# Minibinder replacements against a carboxymuconolactone decarboxylase-like protein

The target was a bacterial carboxymuconolactone decarboxylase-like domain-containing protein.

Target sequence: MWIKTIPYEASEGDLRDQYDRQVRALGEPTEMTTAGSLHPPLVQARLDLYSATEQCPSRLTAHQRNLISYVTSALNRTGYCMSQVTIKLRQTGFSDDQISSLATDPVGANLPPADAALVRYAAKLTSDPGSVSENDIENLRSAGFADLEILDANAQCSHLNYVNRVAMGLGIHSIVDPDFPAYDAIPAAAEGA

Starting binder: SLARIVLAYAQSDQVGDLPDDEAEKMRKVADKARALKAAGDDDNDDAFTPEEKAFIRRMLGIQ

All structures and binding outcomes here were predicted by computer, not measured.

## Y9Q + L18V + M26D + I62Q

If Y9Q + L18V + M26D + I62Q went ahead, the starting design was predicted to remain by far the better binder. No reliable pose emerged. Binder M26 had rested on target A25 and L26, and binder I62 on target Q91, so polar replacements may have spoiled that packing.

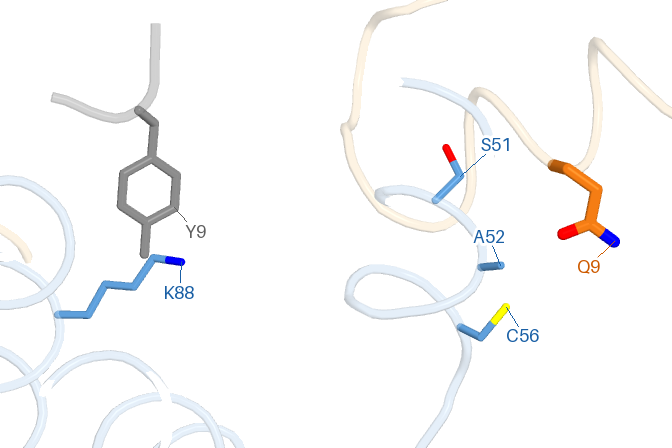
Y9Q laid onto the earlier pose near target S51, A52, C56 and K88, with the old side chain gray, the new one orange and target residues blue. These views use one predicted model apiece and draw its polar contacts as dashes; the text goes by what most predictions agree on, which may be fewer bonds.

## Q11K + G16M

Q11K + G16M probably left the binder holding the target more tightly. In the binder's loop, G16 had only grazed target Q55, whereas methionine lay against target R21, L47, Y50 and S51, plausibly filling unused space. Binder K11 kept the backbone hydrogen bond to target Q84 and added packing on V176. This pair became the incumbent, the best design so far.

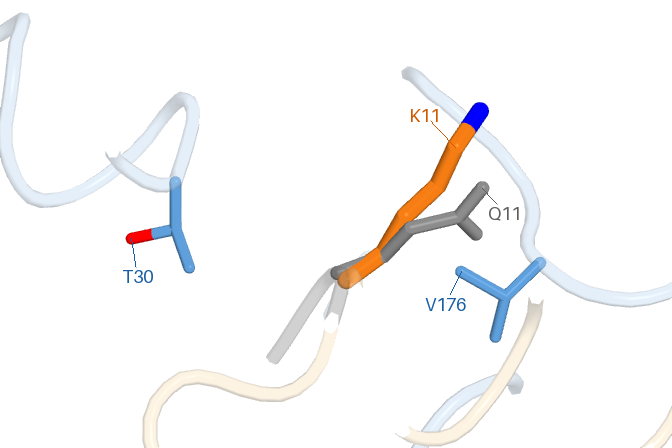
Q11K with target T30 and V176.

## A10L + D17L

Calculations indicated that A10L + D17L disfavored complex formation. Binder L10 gained packing on target L26, but L17 turned toward target S51, E54 and Q55. It gave up the aspartate's salt bridge and backbone hydrogen bond with target R21, a likely cost.

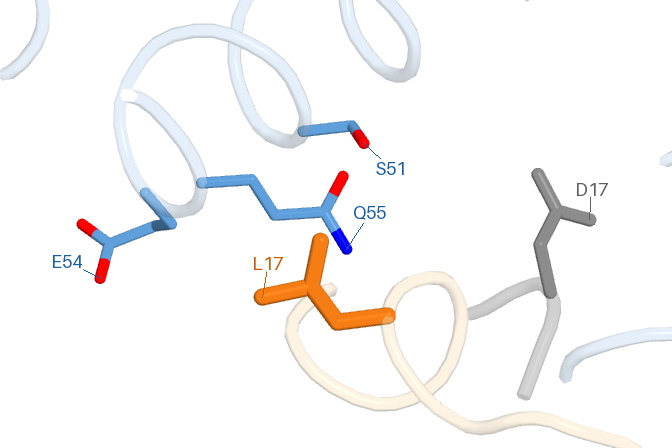
D17L with target S51, E54 and Q55, the old binder laid onto the new pose.

## A10M + M16V

Judged against the incumbent, A10M + M16V conferred improved predicted binding. Binder M10 reached target L26, which alanine had hardly touched. The shorter V16 no longer packed on target Y50 and S51, but retained R21 and L47 and gained a backbone hydrogen bond to Q55. Either could have helped, and both were carried forward.

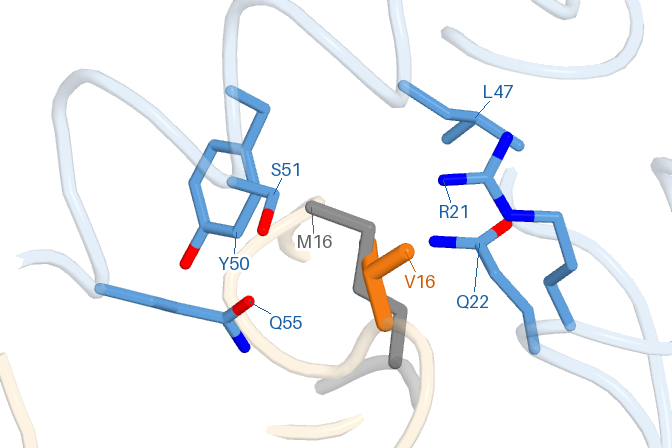
M16V with target R21, Q22, L47, Y50, S51 and Q55.

## S12G + D17E

If S12G + D17E were made, binding would probably be compromised. Binder E17 preserved the salt bridge to target R21 but not the packing or backbone bond, and binder Q14 and V16 lost their bonds to target Q55. Charge alone seemed insufficient, although glycine may also have loosened the end of the binder's first helix.

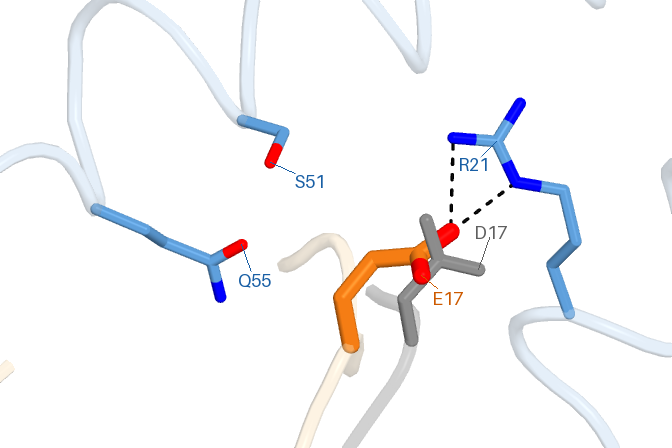
D17E with target R21, S51 and Q55.

## L60G + G61Y

The L60G + G61Y variant's predicted binding paralleled the incumbent's. Binder L60 had little contact to lose, and Y61 added packing on target T92. Binder Y9 also engaged target K88 and Q91, while Q14 lost its bond to target Q55. The incumbent stayed.

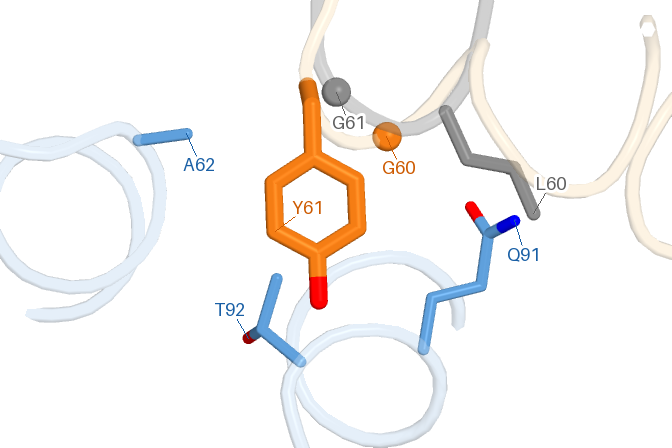
L60G + G61Y with target A62, Q91 and T92.

## V15L + D17W

If V15L + D17W went ahead, the incumbent was expected to remain much the better binder. Binder L15 still met target L26 but lost a backbone bond to Q22. Tryptophan spread over target R21, L47, S51 and Q55 without a salt bridge, and binder V16 lost its hold on target L47 and Q55, suggesting crowding.

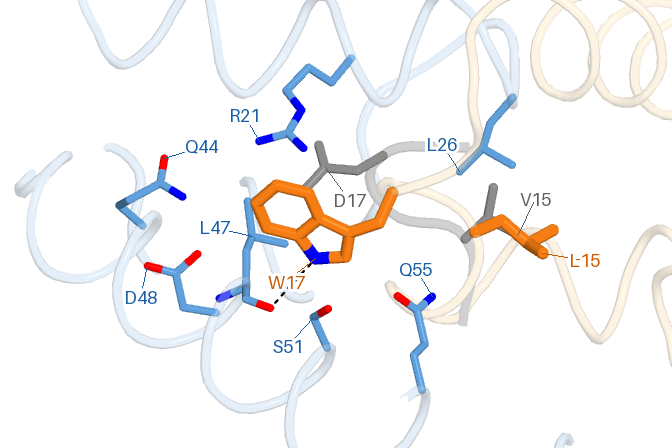
V15L + D17W with target R21, L26, L47, S51 and Q55.

## K11E + D13E + M26K + R27H

K11E + D13E + M26K + R27H probably left the binder far weaker, and no dependable pose was found. Binder D13 had hydrogen-bonded to target T30 and T33, and binder R27 to the backbone of target V23 and A25. All four positions had made contacts, so no single cause stood out.

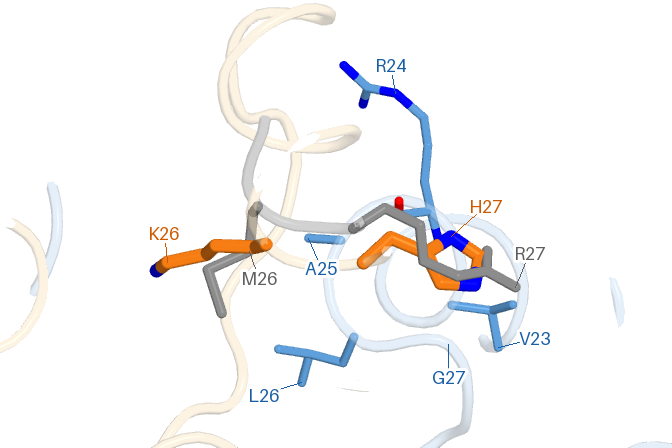
M26K + R27H with target V23, R24, A25, L26 and G27.

## I5Y + V16Y + D17E + Q63F

Calculations indicated that I5Y + V16Y + D17E + Q63F strongly disfavored complex formation. The binder could not be placed with confidence. Tyrosine may have been too bulky where binder V16 had fitted against target R21 and L47, and D17E had already featured in a losing design.

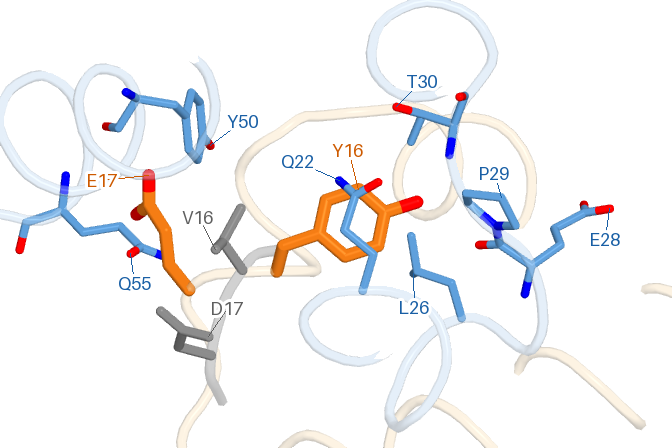
V16Y + D17E laid onto the earlier pose near target Q22, L26, T30, Y50 and Q55.

## M10L + Q14A

Judged against the incumbent, M10L + Q14A conferred essentially no change in predicted binding. Binder L10 covered target L26 as methionine had. Binder A14 kept the backbone bond to target Q55 and traded a hydrogen bond with K88 for packing on Y50, so the glutamine side chain appeared dispensable. Neither replacement was retained.

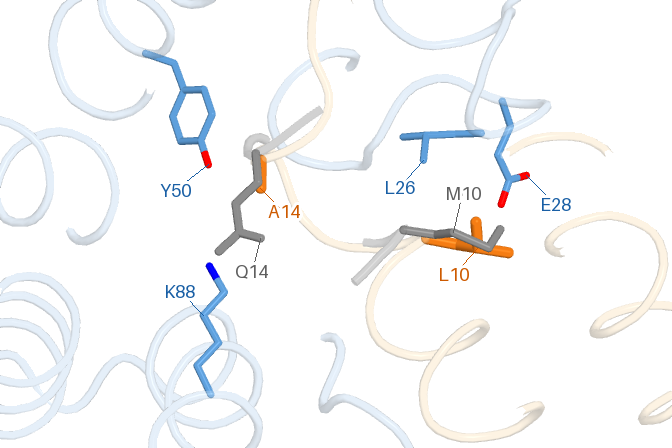
M10L + Q14A with target L26, E28, Y50 and K88.

## K11Q + Q63R

If K11Q + Q63R were made, binding would probably be about the same. Binder Q11 lost packing on target V176 but kept the backbone bonds to Y80 and Q84, which needed no positive charge. Binder position 63 had no stable contact before or after. The incumbent stood.

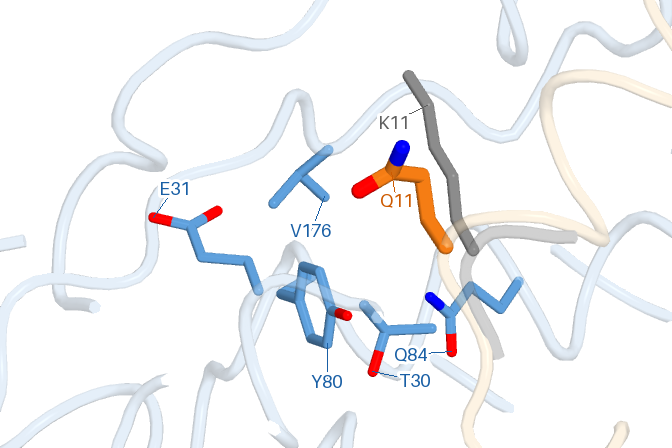
K11Q with target T30, E31, Y80, Q84 and V176.

## M26K + L60R

The M26K + L60R variant's predicted binding underperformed the incumbent's. Binder K26 still lay on target A25 and L26, and R60 gained packing on target Q91. Lysine's charge may have suited that nonpolar patch poorly. Elsewhere, binder K11, D13 and Q14 lost contacts with target Q84, Y50 and Q55, respectively.

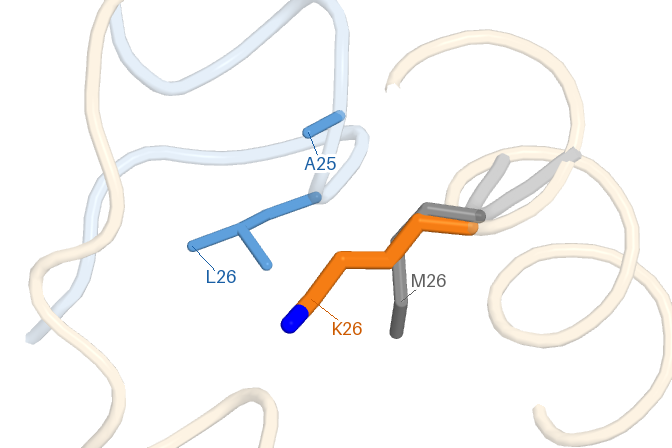
M26K with target A25 and L26.

## M10L + V15L + V16I + Q63R

If M10L + V15L + V16I + Q63R went ahead, the incumbent was expected to be roughly matched. Both new leucines packed on target L26. Binder I16 stayed on target L47, exchanging R21 and Q55 for Q22 and Y50. These conservative replacements were not adopted, but their tolerance pointed to D17W as the main liability in V15L + D17W.

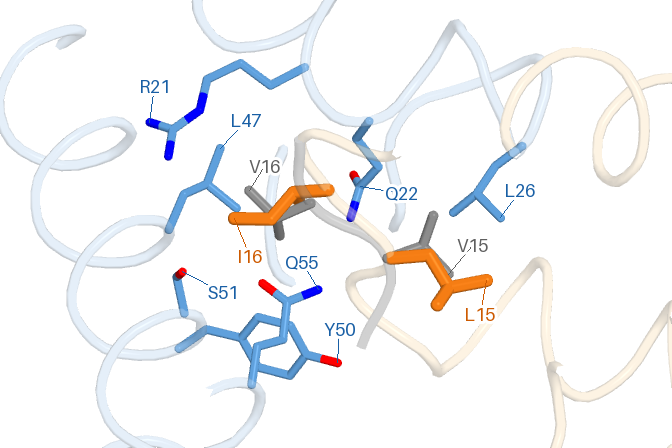
V15L + V16I with target R21, Q22, L26, L47, Y50 and Q55.

## I5V + R34L

I5V + R34L probably left the binder gripping the target much less tightly. Binder V5 kept packing on target I87 and added Q91. On the binder's second helix, leucine could reproduce neither R34's salt bridge to target E28 nor its hydrogen bond to the backbone of target L26, making R34L the likelier cause.

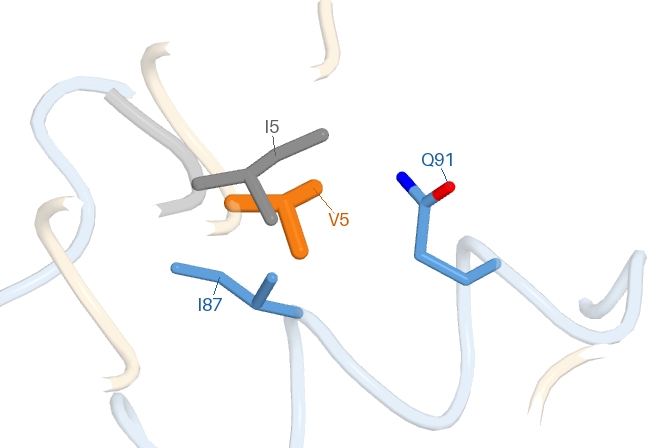
I5V with target I87 and Q91.

## R27I + L60D

Calculations indicated that R27I + L60D heavily disfavored complex formation, with no trustworthy pose. Binder R27 had lain along target A25 and G27 and bonded to the backbone of V23, a bond that isoleucine's side chain could not make. Binder L60 had been marginal at the interface, though aspartate there might have disturbed the third helix.

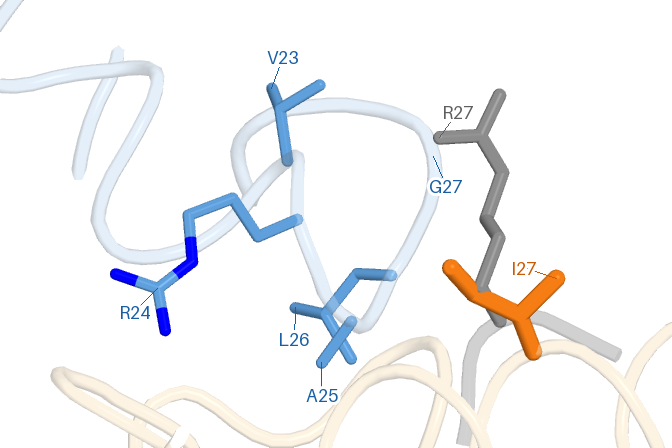
R27I with target V23, R24, A25, L26 and G27.

## V16G + E22V + M26R + Q63R

Judged against the incumbent, V16G + E22V + M26R + Q63R conferred diminished predicted binding, and the pose shifted. Binder G16 only brushed target R21 and L47, where valine had packed, and binder R26 kept target A25 but lost L26. Binder positions 22 and 63 made no lasting contact, so reduced packing was a plausible explanation.

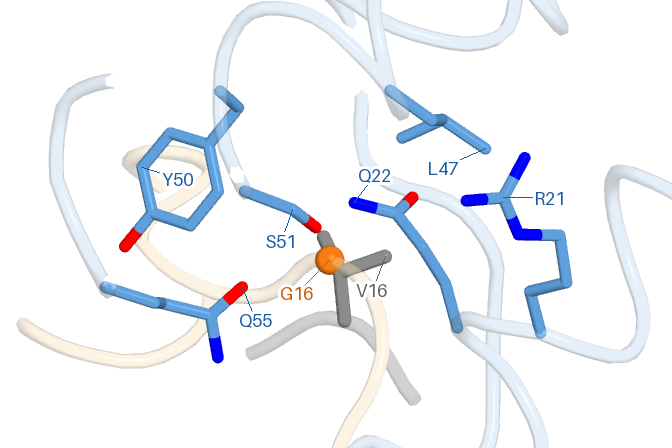
V16G with target R21, Q22, L47, Y50, S51 and Q55.

## K11F + V16N

If K11F + V16N were made, binding would probably suffer. Binder F11 packed broadly on target Y80, Q84, S174, I175 and V176, but lost the backbone bond to Q84. Polar N16 kept only target L47, and binder V15 and D17 lost backbone bonds to target Q22 and R21. The aromatic packing apparently did not offset these losses.

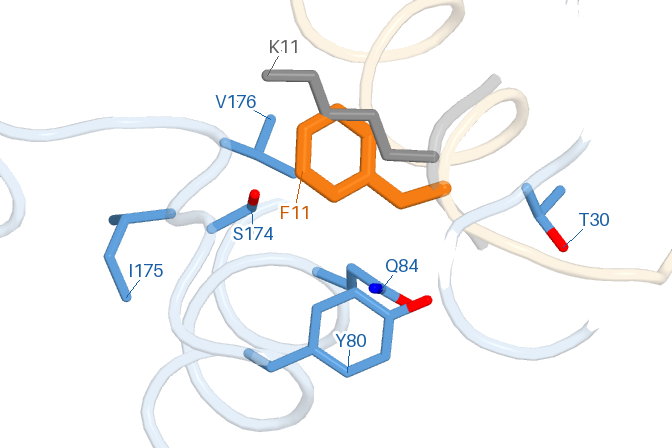
K11F with target Y80, Q84, S174, I175 and V176.

## K11Q + Q14E + V15F + K53R

The K11Q + Q14E + V15F + K53R variant's predicted binding outperformed the incumbent's. Binder position 14 moved from target Q55 and K88 to hydrogen-bond with Q22, T30, T33 and Y50, taking over much of binder D13's role, while D13 formed a salt bridge with target K88. Binder F15 stayed on target L26, Q11 remained bonded to target Q84, and R53 made no steady contact. The rearranged loop may explain the gain, though no replacement was isolated. All four were kept.

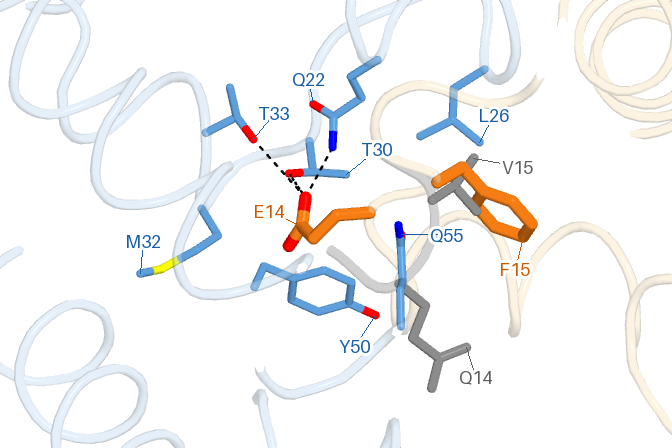
Q14E + V15F with target Q22, L26, T30, T33, Y50 and Q55.

## What the predictions favored

The best design carried A10M + Q14E + V15F + G16V + K53R, with position 11 back at glutamine. It was predicted to bind far better than the start, through a confidently modelled interface.

Final binder: SLARIVLAYMQSDEFVDLPDDEAEKMRKVADKARALKAAGDDDNDDAFTPEERAFIRRMLGIQ

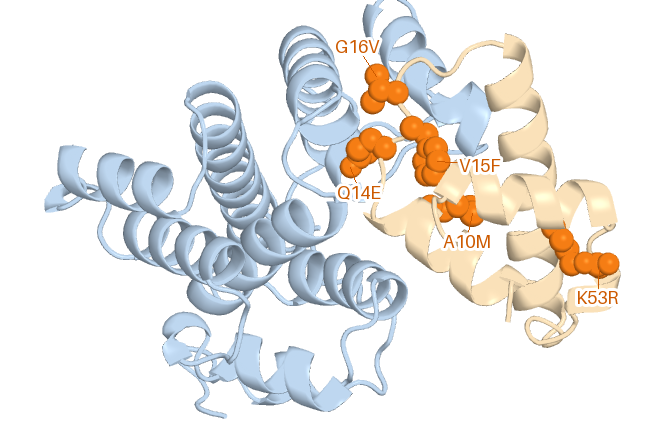
The final complex, with the target pale blue, the binder pale orange and side chains differing from the start as orange spheres.

In the binder's loop, the predictions favored glutamate at 14 among target Q22, T30, T33 and Y50, aspartate at 13 near target K88, and aspartate at 17 against target R21. They favored hydrophobic side chains at binder 10 and 15 over target L26, methionine at binder 26 on target A25, and a medium-sized nonpolar residue at binder 16 on target L47. Binder R27 and R34 appeared worth preserving for their bonds to the target's backbone and R34's salt bridge to target E28. Binder 11 accepted glutamine or lysine, and changes at 61 and 63 could be tolerated.

Always in combination with other replacements, the predictions disfavored charge at binder 26, glycine, asparagine or tyrosine at 16, and every tested substitute for D17, R27 or R34.